A nanobody against an AraC-type arabinose-binding domain

A protein surface made largely of loops, with acidic and basic side chains close together, poses an awkward chemical problem. Its charges and exposed backbone are already satisfied by water, and a binder must repay the cost of displacing that water. Such a surface was the site in this case, on an AraC-type arabinose-binding/dimerisation domain-containing protein from Actinomycetes.

The target sequence was: MTVFHTNDRQRITAADLPDDCSVFSSGQFVIRADGTGRFDRHFHDFAEFWMVASGHGTVLVGDTEHPVGPGDIIYTAPGLAHDILDIAEELRIFWLSCDLPPGSDGAHMHRTPGDADKHLVPVRPTYPAGQRG

The binder, a nanobody of 117 residues, began as: DVQLVESGGGVVQPGGSLRLSCVASGYTISGNAQGWYRQAPGKEREKVAHINYKDYTWYADSAKGRFTISRDESKNTVYLQMNSLRPEDTAAYYCRAVDYEDEELYWGQGTLVTVSS

Structure prediction before any mutation:
Amino acid sequence: MTVFHTNDRQRITAADLPDDCSVFSSGQFVIRADGTGRFDRHFHDFAEFWMVASGHGTVLVGDTEHPVGPGDIIYTAPGLAHDILDIAEELRIFWLSCDLPPGSDGAHMHRTPGDADKHLVPVRPTYPAGQRG
Amino acid sequence: DVQLVESGGGVVQPGGSLRLSCVASGYTISGNAQGWYRQAPGKEREKVAHINYKDYTWYADSAKGRFTISRDESKNTVYLQMNSLRPEDTAAYYCRAVDYEDEELYWGQGTLVTVSS
């Protein structure tokens, strides 16, 4: 299969990809602006890309906050924590997880047990559009 | 509701063998990752082995060559075959499941392994 309709199925997995593909997984997620968006601050032992399709918000990578908007690509190296701190409007992100290193089981990892609890993502409609870190 | 139920622990002499089982319900092991962890009294929980979605296995140095993780998808069950057991393998052994769909981790309640003469 060459075209994946991630509005119908939000992720692709190993069953969808050849064994020699260097991608562990890919898909999209949406943080809705209706006050129900939640996200867990986490890190991985593999690298990952987030590609902002629409919306604006603030993402955390490591210890640094980054305003993001459409067309931005966020790279998270292995071991680097990442999070979504707030959004101005519905944030739609396509993501791509690089292949797992030897000894990885692909799990979300958390620095503290509290990080594993998904926090509410605040909506800040007056957040200046087009601000970039 | 995800449940992981471990069994197969017990008391065994050094050099003996045990096979641990972890039966999953509310969660499908196929296409996901599972692992075995252990915790000895007074120590931190440590990873012993895992099997990932491509069936690649990983083993801690203390387990390599003696332990084998495997799974039977038709029984939704993950196994840990433990051979050449040593007193230092004495611990509570826990099954952990990674669900890639919801990005959650699930733990079993543990099964006790005691290696003593």
């Amino acid at each position: 299969m060459t075209v994946f309709h991630t509005n119908d199925r939000q992720r692709i997995t190993a069953a969808d990809l050849p064994d020699d593909c260097s991608v562990f997984s890919s898909g999209q997620f949406v943080i809705r602006a209706d006050g129900t968006g939640r996200f867990d601050r986490h890190f991985h032992d593999f690298a990952e890309f987030w590609m902002v399709a629409s919306g604006h918000g603030t993402v955390l990578v490591g210890d640094t906050e980054h305003p993001v908007g459409p067309g931005d690509i966020i790279y998270t190296a292995p071991g680097l924590a990442h999070d979504i701190l707030d959004i101005a409007e519905e944030l739609r992100i396509f993501w791509l997880s690089c292949d797992l290193p030897p000894g990885s089981d692909g799990a979300h990892m958390h620095r503290t047990p509290g990080d594993a609890d998904k926090h509410l993502v605040p909506v800040r409609p007056t957040y200046p559009a087009g601000q970039r870190g | 509701d995800v449940q992981l139920v471990e069994s197969g622990g017990g008391v065994v002499q050094p050099g003996g063998s045990l096979r641990l089982s972890c039966v999953a319900s509310g969660y499908t092991i196929s296409g996901n990752a599972q692992g075995w962890y252990r915790q000895a009294p007074g120590k931190e929980r440590e990873k012993v082995a895992h099997i990932n979605y491509k069936d690649y296995t990983w083993y801690a140095d203390s387990a390599k060559g003696r332990f084998t993780i495997s799974r039977d998808e038709s029984k939704n069950t993950v196994y840990l075959q433990m051979n050449s057991l040593r007193p230092e393998d004495t611990a509570a052994y826990y099954c952990r499941a990674v669900d890639y769909e919801d990005e959650e981790l699930y733990w079993g309640q543990g099964t006790l392994v005691t290696v003593s003469s």

Residues are numbered sequentially along each chain, not by an antibody scheme. All structures and effects described here were computed for the modelled interface, and none was measured. Each mutant was made from the best design so far, called the reference, and compared with it. The starting design could not be placed reliably on the target, so its residues had no assignable contacts.

The first mutant combined Y53K and W58F in the binder's CDR2. It was predicted to bind worse and still had no settled position, leaving no structural explanation.

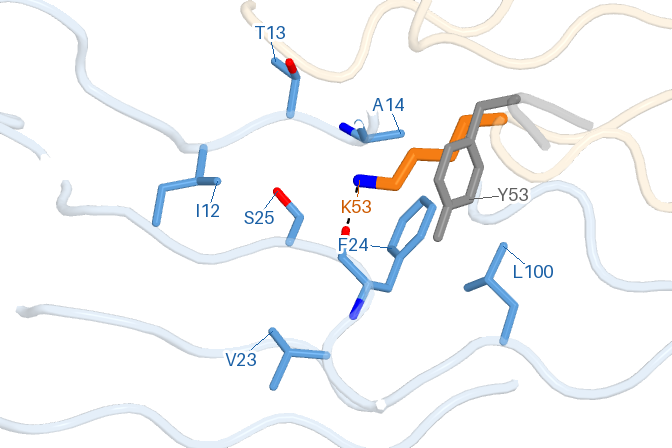
Y53K near target T13, A14 and F24, with the old side chain gray, the new one orange and target residues blue. Throughout, dashed lines are the polar contacts of just the one model drawn; the text goes by what most predictions agree on, which may be fewer bonds.

K54Y replaced a flexible cation in the same loop with an aromatic ring. The swap was expected to reduce affinity and was not kept. Placement remained uncertain, so the charge could only be suspected of mattering.

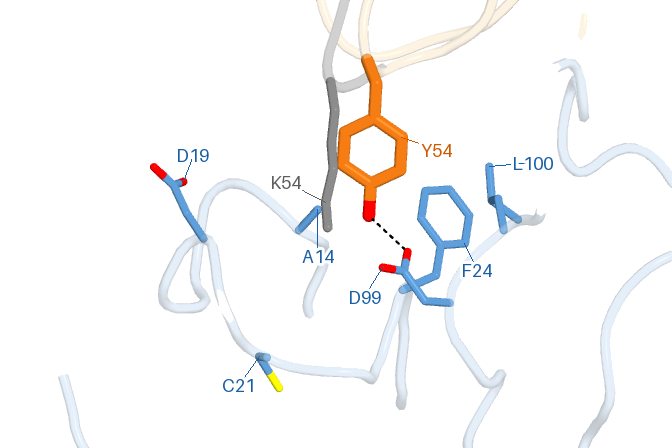
K54Y with target D19, C21 and D99.

W58Q and E103Q put neutral amides in place of a CDR2 ring and a CDR3 acid. Together they were predicted to weaken binding, again without a dependable model to say why.

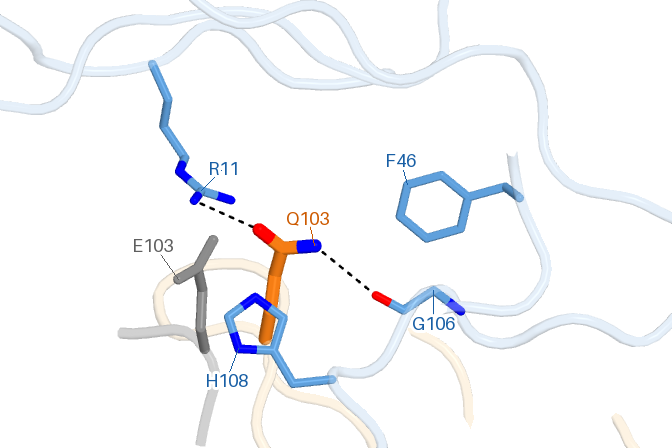
E103Q with target R11 and H108.

In CDR3, Y100K exchanged a tyrosine for a lysine. This was predicted to be damaging. The ring may have been useful, but the complex was too ill-defined to show how.

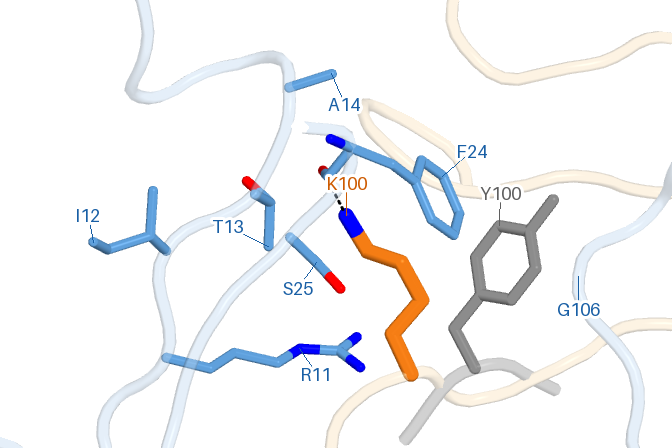
Y100K with target R11, T13 and F24.

Y53K was then paired with L105M, a conservative swap in CDR3. The mutant was predicted to bind worse and found no clear seat on the target. Both mutants bearing K53 had lost ground, though neither tested it alone.

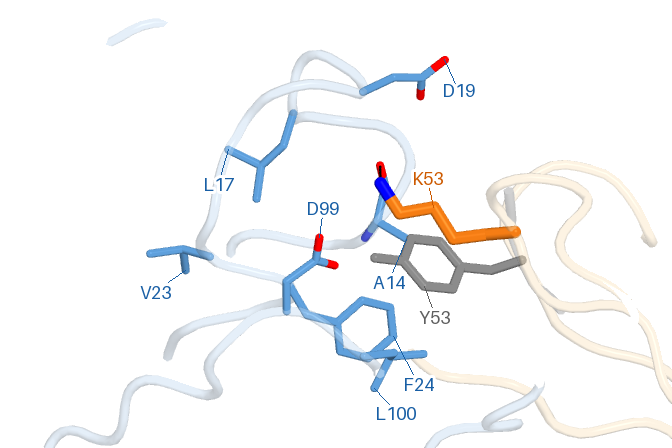
Y53K with target A14, F24 and D99.

V98H placed a polar ring where CDR3 had a small branched side chain. Affinity was expected to fall, for reasons the uncertain structure could not reveal, and the starting design remained the reference.

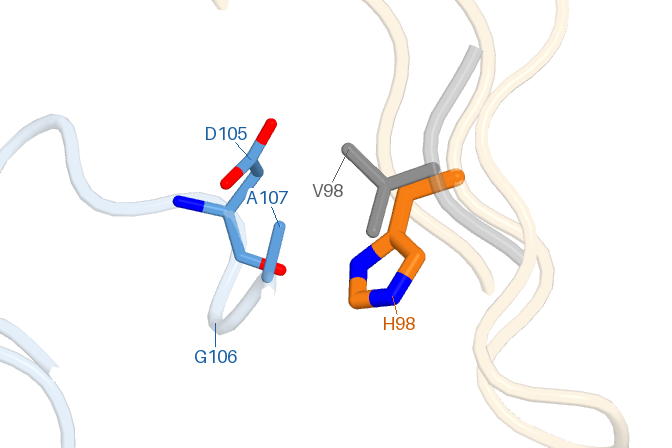
V98H with target D105, G106 and A107.

Y56R replaced a CDR2 tyrosine, also without known contacts, with arginine. It was predicted to strengthen binding and became the reference. The nanobody now took up a credible position, with R56 forming a salt bridge to target D99. A long cation reaching this carboxylate probably helped to fix the orientation, as a neutral phenol could not.

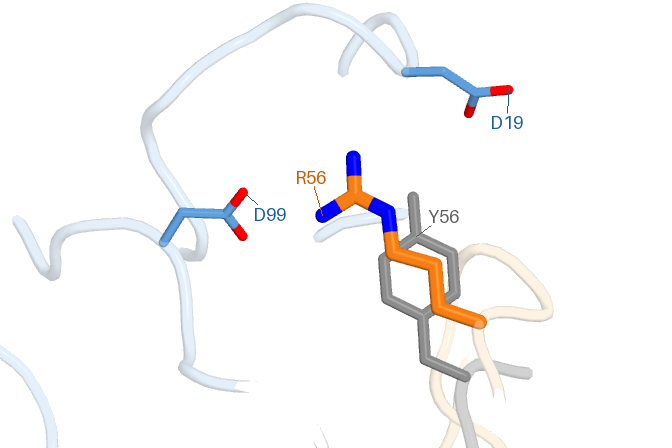
Y56R with target D19 and D99.

The next mutant combined K54Y and E103W. In the new reference, K54 lay against target D19, hydrogen-bonded to the backbone of D19 and C21, and paired with D99, while binder E103 rested on target R11 in a salt bridge. The swaps were predicted to be severely damaging, and the defined binding mode vanished. Each traded an ion pair for a bulky ring, so either could have been responsible.

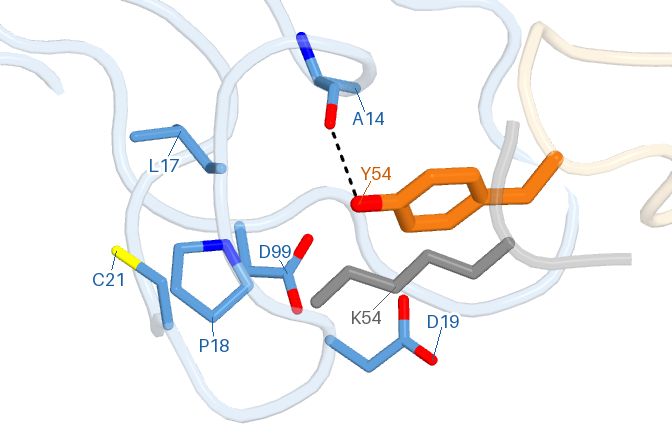
K54Y with target D19, C21 and D99.

E103W was also combined with Y100M. Binder Y100 had packed against target T13, F24 and D105 and hydrogen-bonded to the D105 backbone. Predicted binding was much weaker, with no reliable placement. Methionine offers neither ring nor hydroxyl, but the simultaneous removal of the acid facing R11 prevented assigning the loss to it.

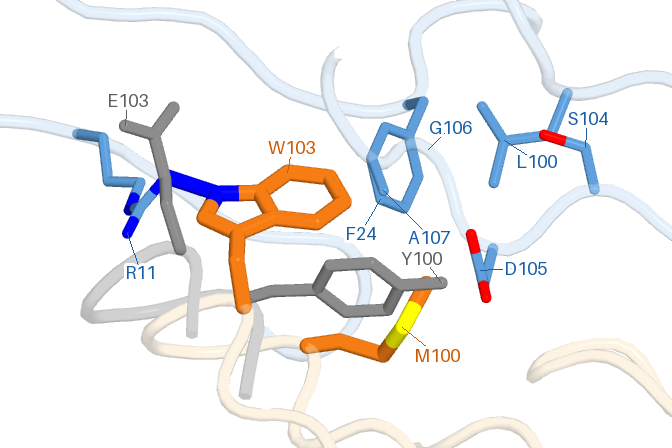
Y100M and E103W with target R11, F24 and D105.

K54R exchanged one base for another beside target D19 and D99. It was predicted to be tolerated, with essentially no change, and the reference kept lysine. Arginine preserved the lysine's contacts and added a hydrogen bond to the backbone of target P18, while binder E101 lost its backbone hydrogen bond to target R11. Set beside K54Y, this suggested that positive charge and hydrogen-bond donation mattered more here than exact shape.

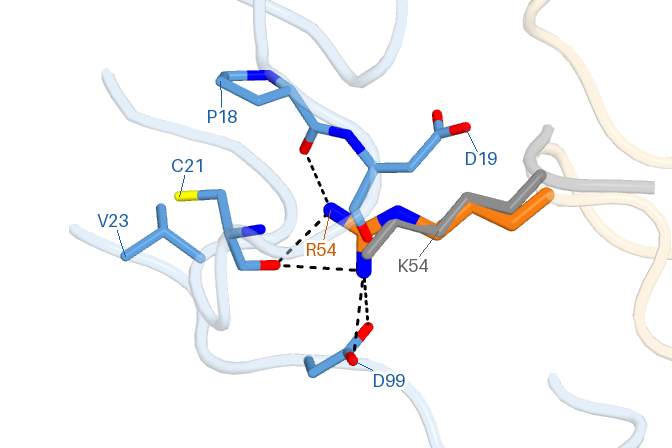
K54R with target P18, D19, C21 and D99.

R96V and E101W altered charges in CDR3. R96 had formed a salt bridge with target D105, and E101 one with target R9, alongside its backbone bond to R11. The pair was expected to reduce affinity sharply. No trustworthy arrangement survived, plausibly because hydrophobic side chains left those target charges without partners.

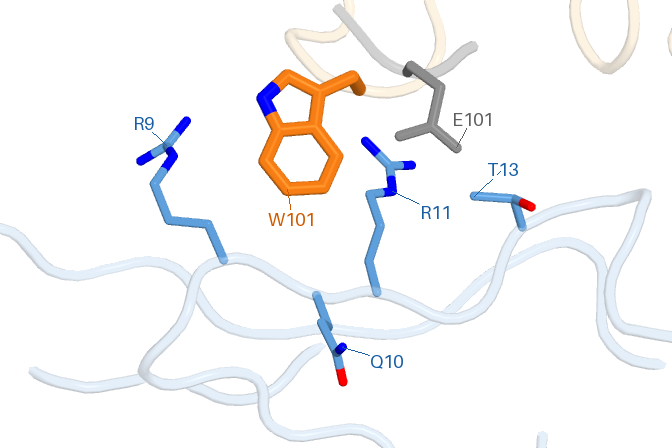
E101W with target R9 and R11.

G31N in CDR1 came with N52I in CDR2. G31 had only grazed target A15, and N52 had made no lasting contact. This mutant was predicted to bind far better and became the reference. N31 now packed against A15, and I52 against target D105. Elsewhere, binder K54 gained a salt bridge to D19, V98 settled on target A107, and the Y100 backbone bonded to R11. Lost were the hydrogen bonds from binder H50 to D105 and from K54 to the D19 backbone, and the pairing of E101 with R9. Filling underused positions probably improved the fit, though the share of each swap was unknown.

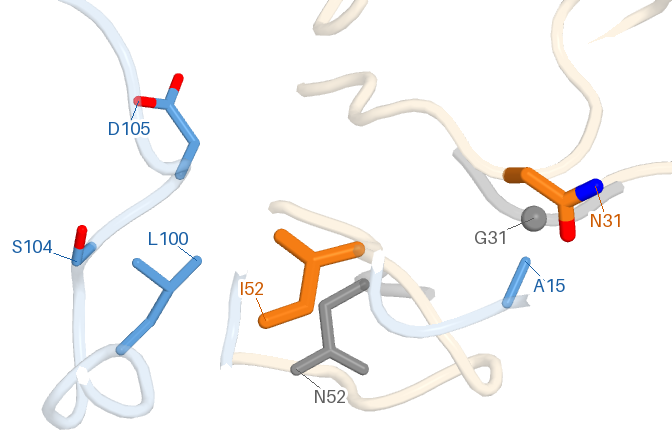
N52I and G31N with target A15 and D105.

Y53W and Y100R followed. Binder Y53 had sat against target A14, F24 and L100 and hydrogen-bonded to D99. Binder Y100 touched F24 and G106, besides its bonds to R11 and the D105 backbone. A large loss of affinity was predicted, and the placement became uncertain. Tryptophan may have been too large, or arginine unwelcome near target R11.

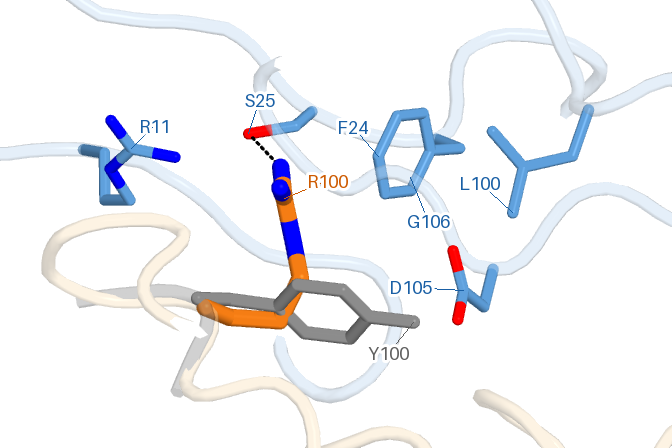
Y100R with target R11, F24 and D105.

A33K and Y100F changed a CDR1 alanine that just brushed target D105 and the tyrosine bonded to that residue's backbone. They were predicted to weaken binding greatly, leaving no well-defined complex. Phenylalanine lacks the hydroxyl for that bond, but lysine might equally have crowded the interface, despite the nearby acid.

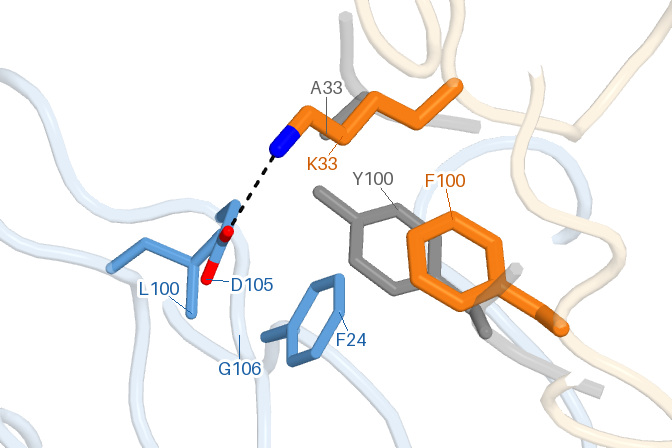
Y100F and A33K with target F24, D105 and G106.

Y53E and E103D replaced the tyrosine lying on target A14, F24 and L100, and shortened the acid that paired with target R11 and touched H108. The combination was expected to enhance affinity and became the reference. E53 formed a salt bridge with R11, packed against target T13 and A14, and hydrogen-bonded to the A14 backbone. D103 left R11 and added a hydrogen bond to H108. Binder N31 now touched T13 and bonded through its backbone to R11, while Y100 exchanged its backbone bond to R11 for packing. The acids appeared to divide the work between R11 and H108, although neither swap was tested alone.

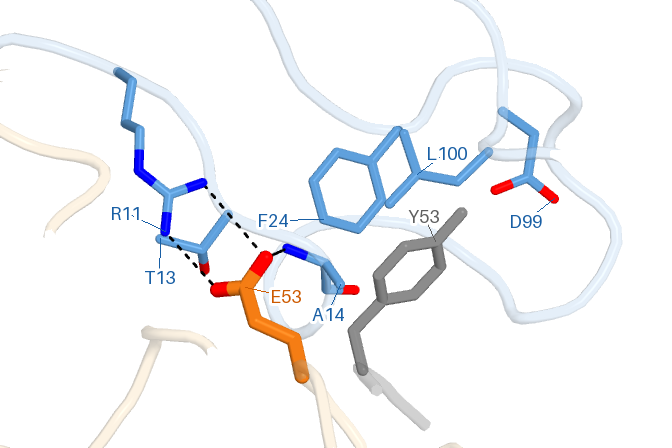
Y53E with target R11, T13 and A14.

That design, carrying G31N, N52I, Y53E, Y56R and E103D, was the best overall. It had a confidently modelled interface and was predicted to bind far better than the start.

Its sequence was: DVQLVESGGGVVQPGGSLRLSCVASGYTISNNAQGWYRQAPGKEREKVAHIIEKDRTWYADSAKGRFTISRDESKNTVYLQMNSLRPEDTAAYYCRAVDYEDDELYWGQGTLVTVSS

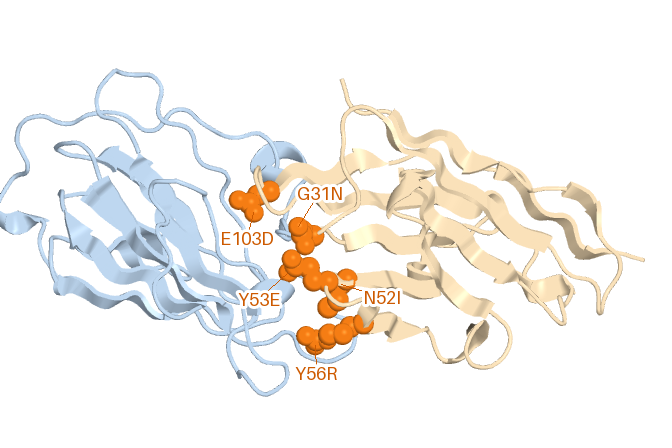
The final complex, with the target pale blue, the binder pale orange and side chains that differ from the start as orange spheres.

The predictions favored a binder that answered this target's charges patch by patch. On the acidic side, they favored arginine at 56 for target D99, the only gain traced to a single swap, along with lysine or arginine at 54 near D19 and arginine at 96 for D105. On the basic side, the best model had binder E53 and E101 paired with target R11, D103 bonded to H108, and E104 paired with K118.

Around these charges, the models favored close packing: binder N31 against target T13, I52 against D105, V98 against A107, and a tyrosine at 100 with its ring on F24 and its hydroxyl available to the D105 backbone. Binder K47, H50 and W58 completed the contact along the target loop at G103. The predictions argued against aromatic rings in place of the charges at 54, 101 and 103, against lysine at 33 or 53, and against replacing V98 with histidine or Y100 with any residue tried, although many of these warnings rested on paired swaps.